The binder, a nanobody, covers a surface of a TF-B3 domain-containing protein from Malvaceae where hydrophobic strand residues lie between a helix and a polar, acidic loop. All structures and binding effects described here are computed, and however reasonable they look, none has been measured.

Target sequence: MELCSKILKRTDVEVRLSFPTATMRKHFRLDQEGGKSVDFKVTDKYAKVWPFRLYTRNNGHPKPVLTKGWINFVKKNKLRVGDKVIFFVHENGDQLGIRVQRNIKLLGQEHWAEYM

Starting nanobody: DVQLQASGGGSVQAGGSLRLSCVASQNISSFYSTGWYRQVPGSQRERVALIFDGRERYAGSVEGRFTISRDNAKNSIYLQMNNLKPEDSAVYYCRALGLPPYWGQGTQVTVSS

Predicted complex (target, then binder):
Amino acid sequence: MELCSKILKRTDVEVRLSFPTATMRKHFRLDQEGGKSVDFKVTDKYAKVWPFRLYTRNNGHPKPVLTKGWINFVKKNKLRVGDKVIFFVHENGDQLGIRVQRNIKLLGQEHWAEYM
Amino acid sequence: DVQLQASGGGSVQAGGSLRLSCVASQNISSFYSTGWYRQVPGSQRERVALIFDGRERYAGSVEGRFTISRDNAKNSIYLQMNNLKPEDSAVYYCRALGLPPYWGQGTQVTVSS
């Protein structure tokens, strides 16, 4: 079951992962107050566990981002701008998952291929 | 934050029944998965039963004896435990899977032979 996705921009590869605020608030039950953080784990297709920190900044317009753990995930898996990151629930129903798709061009058409 | 309060544990003789309840502080129907896990001291938490994508799933050791249910109007999930065995003795935790996941504090079940 897919929860949300994002096509990575430069700041997502270099600094932190952000989502459109409405998307993040739809899926996360965060307080409206900034300065809150929540740690959680996701599992990739190789059964490797990746810890992330969801943090809401208090900068006048609260905006949730993944901070701790995200850039390590990007570097270790060699993610790049234009990759699609997908958060989902594994088919067993008890784990949060992460997968990545990469845009490729095949026979003149663009396709999303599983990268990890 | 979401808070989950598990209750209904206690002591019972083998062959007996208990019904566990878990009340969520927010709308439980908006979670992706809800269920029950158990833990014996010194062991990892193990899945007992869950509701995911409209389907119930059970650990093989409890299938046919335990029934999970959900009442969205009461923001509650339940575990009906029948024909209890000493091996079922554990702390039982309810869990609501969202982003992030949430756990209840647990309720003790003790089954004596």

Residues are numbered sequentially along each chain, without an antibody numbering scheme. Each variant mutates the best design so far, is compared with it, and replaces it only by ranking higher.

## L50R

Leu50 in the binder's CDR2 rests against target Asp94. With arginine here, the design ranks lower. Arg50 touches target Asn92 and Gly93 and hydrogen-bonds to the Asn92 backbone, but forms no salt bridge with Asp94, so its charge may go uncompensated.

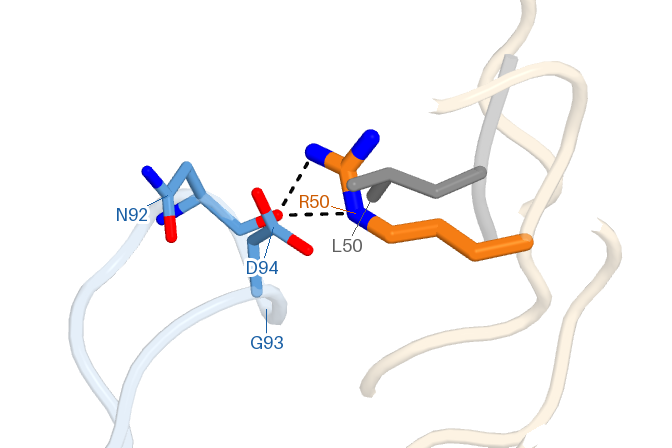
L50R, with the old side chain gray, the new one orange, and target Asn92, Gly93 and Asp94 blue. Here and below, any dashes link polar atoms that lie close in one sampled model; the text counts only contacts that most of the models share.

## L97F+Y102A

In CDR3, Leu97 lies against target Val89, Asp94 and Leu96, while Tyr102 grazes target Arg29. The ranking is essentially unchanged. Phe97 keeps only Asp94, and Ala102 has no steady partner. Gains elsewhere, including binder Tyr32 reaching target Leu96, may offset the losses.

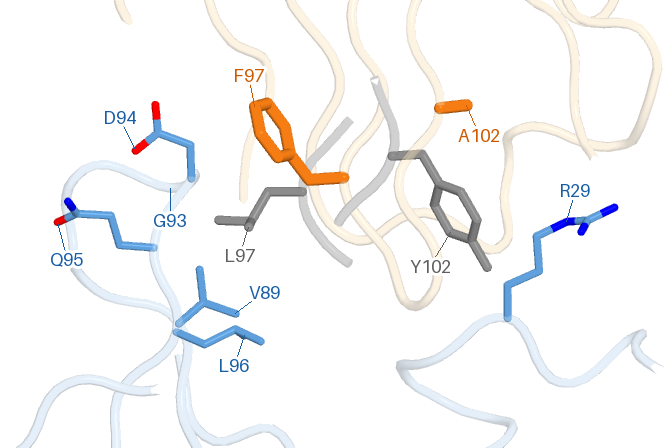
L97F+Y102A with target Arg29, Val89, Asp94 and Leu96.

## F31R+L50K+R57M

Binder Phe31 leans on target Arg29, Leu50 meets target Asp94, and Arg57 brushes target Glu91 and Asn92. This variant ranks far lower and cannot be placed reliably. Arg31 might repel target Arg29, but the three effects cannot be separated.

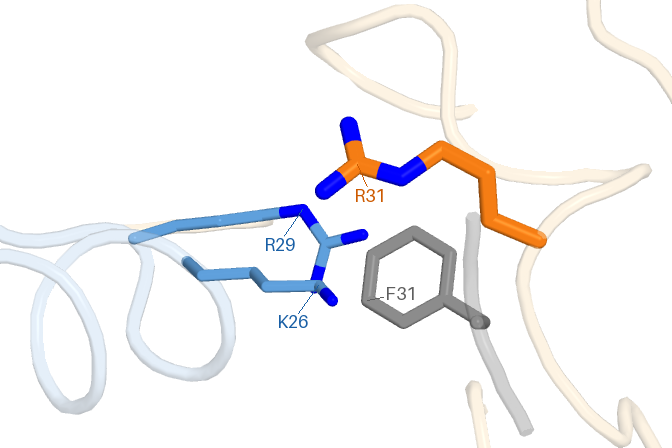
F31R laid onto the earlier pose, with target Lys26 and Arg29.

## D53T+L99T

Asp53 in CDR2 has no steady contact, whereas Leu99 in CDR3 sits against target Phe28 and Phe40. The pair ranks far lower, leaving the binding position uncertain. Threonine is plausibly too short and polar for those aromatic rings, though D53T may contribute.

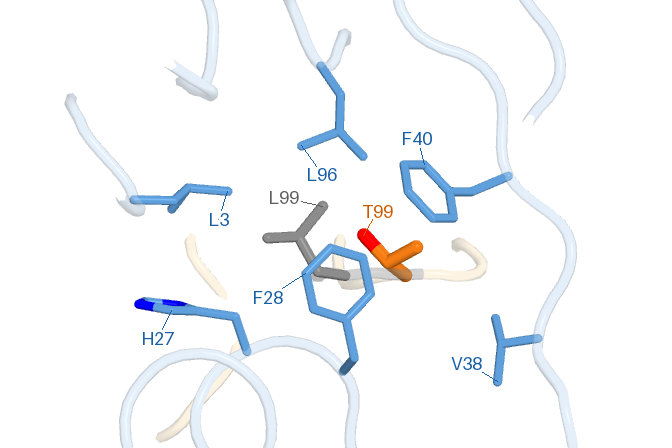
L99T with target Phe28, Phe40 and Leu96.

## F52Y

Phe52 in CDR2 covers target Met1, Val89, Glu91 and Gly93. Tyrosine ranks about the same, so phenylalanine stays. The new ring touches target Val89, Asn92 and Gly93, suggesting that the site tolerates a hydroxyl without profiting from it.

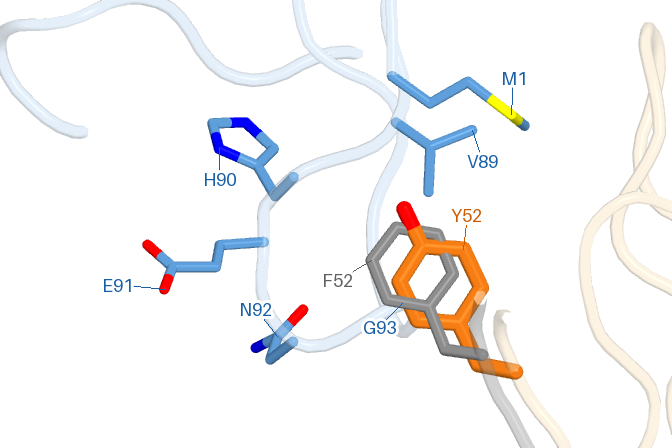
F52Y with target Met1 and Val89 through Gly93.

## Y32R

Tyr32 in CDR1 contacts target Met1, Leu3 and Val89 and hydrogen-bonds to target His27. Arginine ranks higher and is carried forward. Arg32 keeps only Met1, while binder Arg57 gains a hydrogen bond to the target's Asn92 backbone. The contacts do not readily explain the improvement.

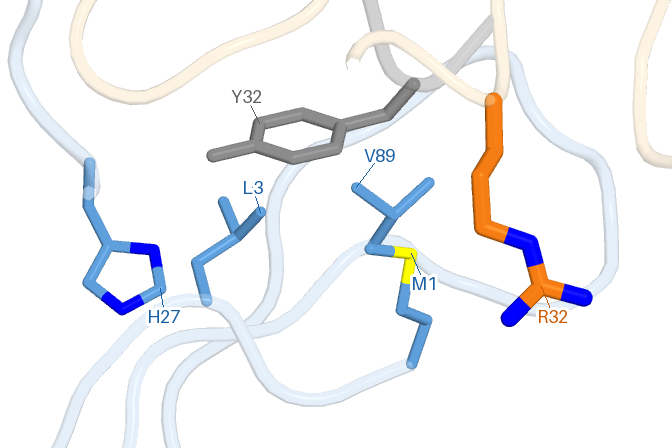
Y32R with target Met1, Leu3, His27 and Val89.

## S33W+L50F+R95E

All three positions face the target's acidic loop: binder Ser33 hydrogen-bonds to its Gly93 backbone, Leu50 touches its Asp94, and Arg95 holds that aspartate by a salt bridge and a backbone hydrogen bond. The result ranks far lower, with no dependable pose. Two larger rings could crowd the loop, and Glu95 could repel it.

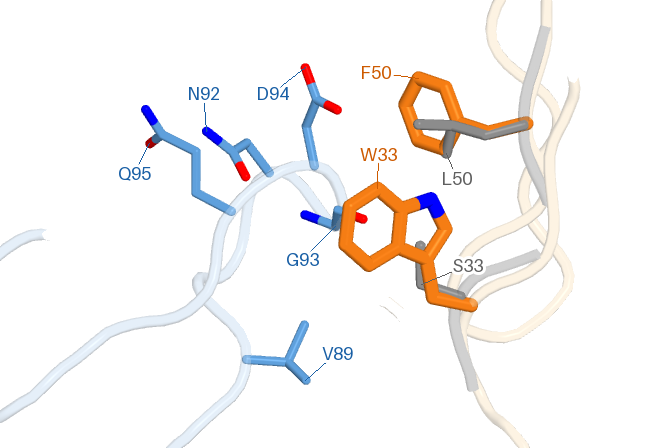
S33W+L50F laid onto the earlier pose, with target Asn92, Gly93 and Asp94.

## G98H

Gly98 in CDR3 makes only glancing contact with target Leu3 and Leu96. Histidine ranks far lower, and the nanobody's placement becomes unreliable. In this design, which carries Arg32, the loop may be unable to accommodate a ring.

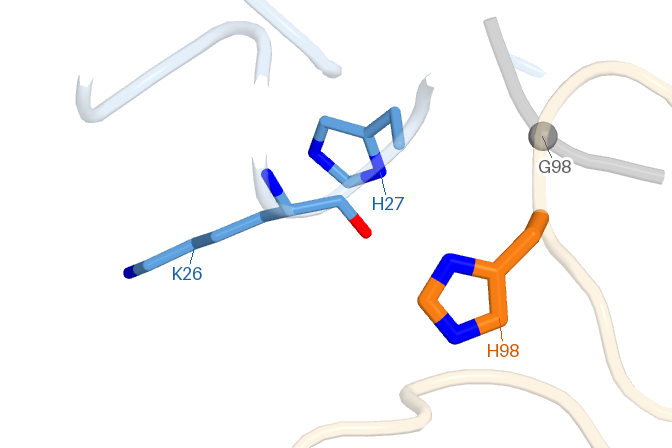
G98H with target Lys26 and His27.

## S30R+R32Y+G98H

Binder Ser30 hydrogen-bonds to target Arg29, Arg32 touches target Met1, and Gly98 skims target Leu3 and Leu96. Together the mutations rank higher, and all three are kept.

The restored Tyr32 contacts target Met1, Leu3, His27, Val89 and Leu96. Binder His98 lies against target His27 and hydrogen-bonds to its backbone, while Arg30 sits near the like charge of target Arg29. Since G98H alone ranks far lower, its effect appears to depend on CDR1, perhaps because Tyr32 and His98 engage the same target histidine.

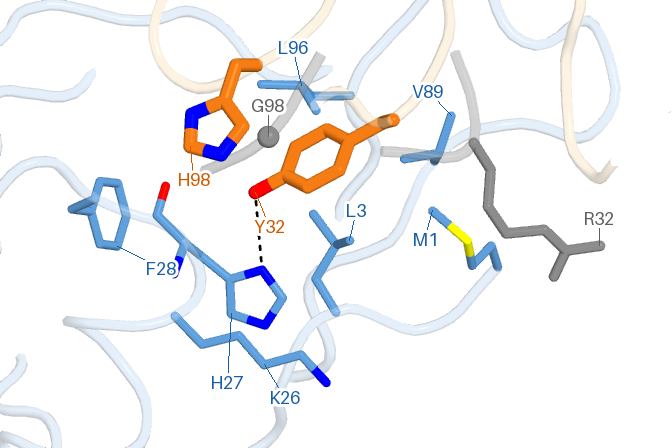
R32Y+G98H with target Met1, Leu3, His27, Val89 and Leu96.

## Y32I

Binder Tyr32 now spans the target from His27 in the helix to the hydrophobic strand residues. Isoleucine ranks far lower. It retains only target Val89, suggesting that hydrophobicity without reach is insufficient.

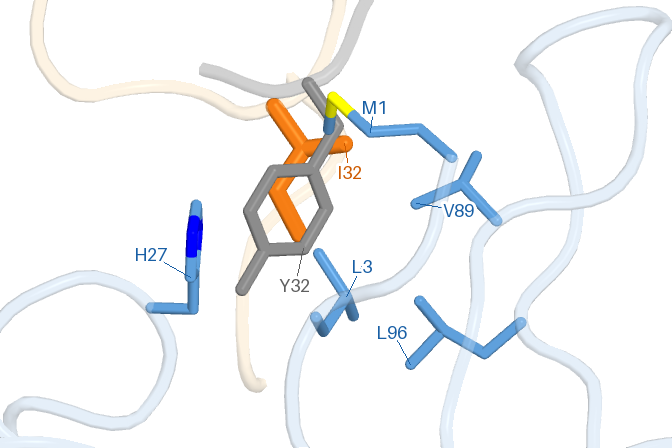
Y32I with target Met1, Leu3, His27 and Val89.

## H98S

Binder His98 rests on target His27 and bonds to its backbone. Exchanging it for serine gives a design that ranks far lower. Ser98 only grazes target His27 and Leu96, and binder Tyr32 loses Leu96, so the histidine ring may help organize this patch.

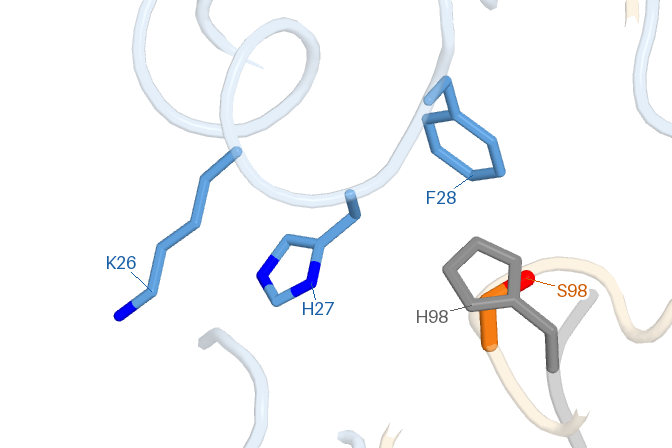
H98S with target Lys26, His27 and Phe28.

## Y32N+S33D

In CDR1, Tyr32 covers the hydrophobic patch and Ser33 bonds to the target's Gly93 backbone. The variant ranks far lower and adopts a different pose. Asn32 just reaches target Lys26, and Asp33 hydrogen-bonds to target His27. Losing the ring and adding an acid near the acidic loop could both drive the shift.

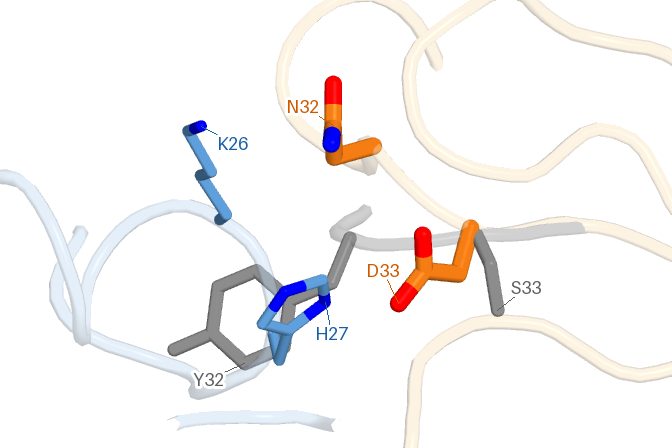
Y32N+S33D with target Lys26 and His27, the old binder laid onto the new pose.

## R57N+H98E

Binder Arg57 and His98 hydrogen-bond to the target backbone at Glu91 and His27, respectively. Replacing both ranks far lower. The new residues make only faint contacts, and binder Arg47 loses its salt bridge to target Asp94. Loosening two separate attachments probably explains the drop.

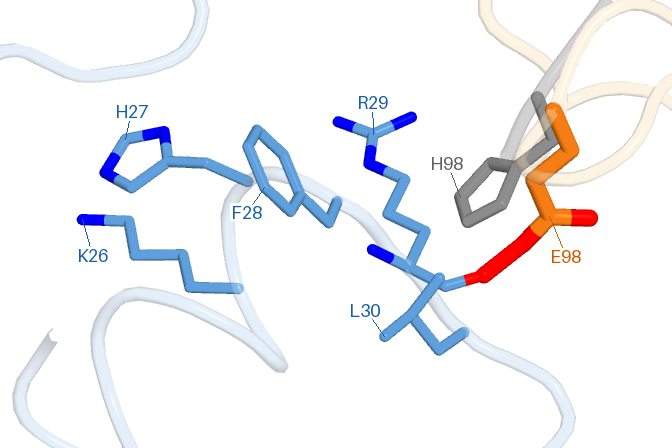
H98E with target Lys26, His27 and Arg29.

## R30P+Y32T

Binder Arg30 lies near target Arg29, and Tyr32 covers the patch around target Leu3 and Val89. This combination ranks lower. Pro30 has no steady contact, and Thr32 keeps only target Met1. Removing a like charge may soften the loss of the ring, but no variant isolates that effect.

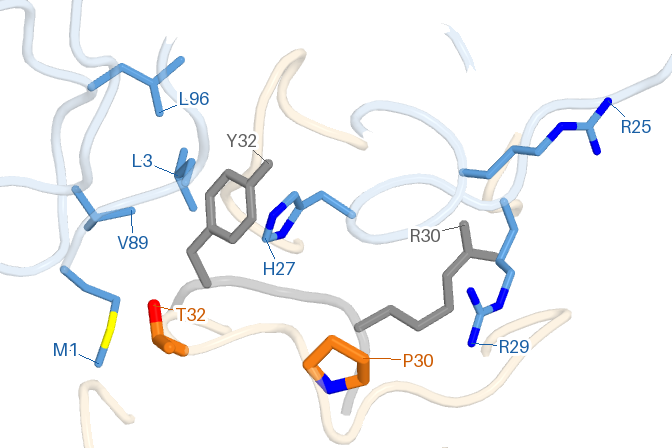
R30P+Y32T with target Met1, Leu3, Arg29 and Val89.

## L99I+Y102L

In CDR3, Leu99 touches target Phe28, Phe40 and Leu96, while Tyr102 has no steady partner. The variant ranks higher and becomes the best design so far. Ile99 keeps both phenylalanines, Leu102 stays off the target, and binder Leu97 gains target Val89. The loop may sit more snugly, though neither mutation can be credited alone.

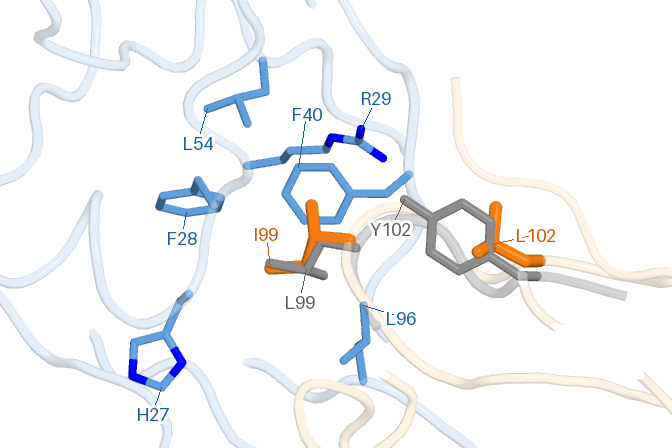
L99I+Y102L with target Phe28, Arg29, Phe40 and Leu96.

## R30L+L50S+R57V

Binder Arg30 brushes target Arg25 and Phe28, Leu50 rests on target Gly93, and Arg57 bonds to the target's Glu91 backbone. The three mutations rank lower. Leu30 gains target Arg29, but Ser50 scarcely reaches target Asn92 and Val57 has no lasting contact. Reduced contact with the acidic loop likely outweighs the gain.

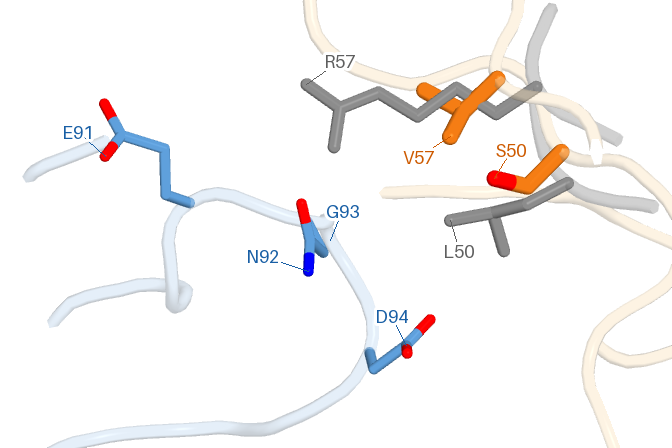
L50S+R57V with target Glu91 through Asp94.

## R57T+L97F+P101N

Binder Arg57 bonds to the target's Glu91 backbone, Leu97 contacts target Val89, Asp94 and Leu96, and Pro101 has no steady partner. With these replaced, the design ranks lower. Phe97 lies along target Gly93 to Leu96 but leaves Val89, and neither Thr57 nor Asn101 engages the target. Because L97F is tolerated alongside Y102A, the lost hydrogen bond is a plausible cause.

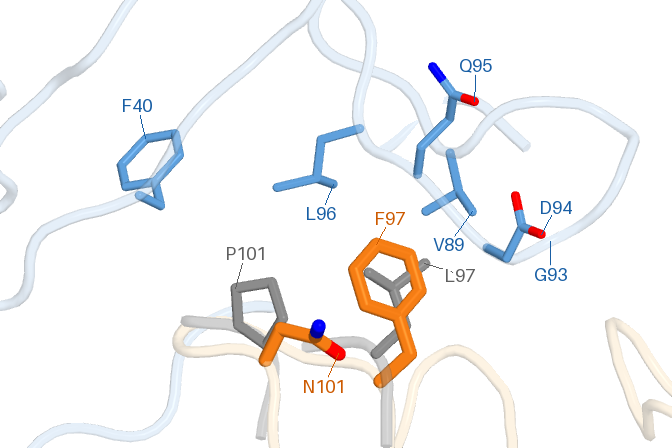
L97F+P101N with target Phe40, Val89, Asp94 and Leu96.

## Y32S

Binder Tyr32 touches target Met1, Leu3, Val89 and Leu96 and hydrogen-bonds to the side chain and backbone of target His27. Serine ranks far lower. It keeps only Met1 and is probably too short to link helix and strands.

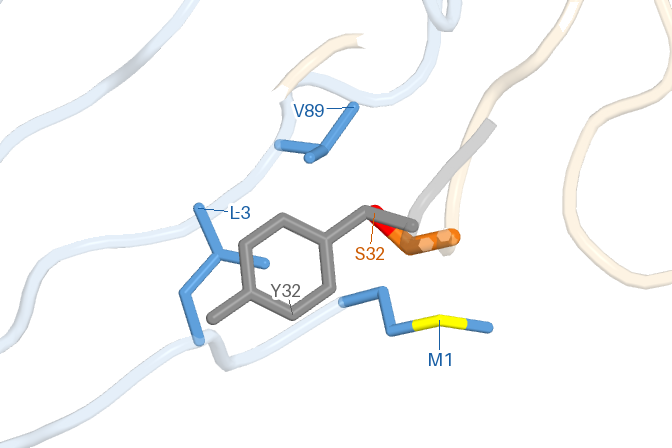
Y32S with target Met1, Leu3 and Val89, the old binder laid onto the new pose.

## The resulting design

The best design overall carries S30R+G98H+L99I+Y102L, with position 32 back at tyrosine. It ranks far higher than the start, and its interface is predicted with confidence.

Final sequence: DVQLQASGGGSVQAGGSLRLSCVASQNISRFYSTGWYRQVPGSQRERVALIFDGRERYAGSVEGRFTISRDNAKNSIYLQMNNLKPEDSAVYYCRALHIPPLWGQGTQVTVSS

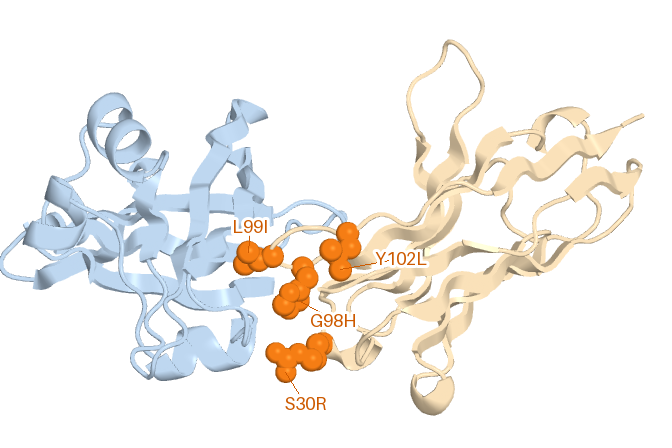
The final complex, with the target pale blue, the binder pale orange and side chains that differ from the start as orange spheres.

## What the predictions favor

On the target's hydrophobic surface, the predictions favor binder Tyr32 reaching from target His27 to the strands, an aromatic ring at 52, Leu97 beside target Val89, and isoleucine or leucine at 99 against target Phe28 and Phe40. Arginine also serves at 32 when 98 is glycine. Alongside Arg30 and Tyr32, histidine is preferred at 98, although its contact with target His27 is not among the final model's steady ones.

Along the acidic loop, the favored design keeps binder Ser33, Leu50, Arg57 and Arg95, with framework Tyr37 and Arg47 engaging target Asp94. Most hydrogen bonds here go to the target backbone, so placement probably matters more than extra positive charge.

The predictions disfavor shorter side chains at 32, arginine at 50 and serine at 98. Combinations that remove Arg57, put threonine at 99 or introduce acids at 33, 95 or 98 also rank lower, although those mutations are never tested alone.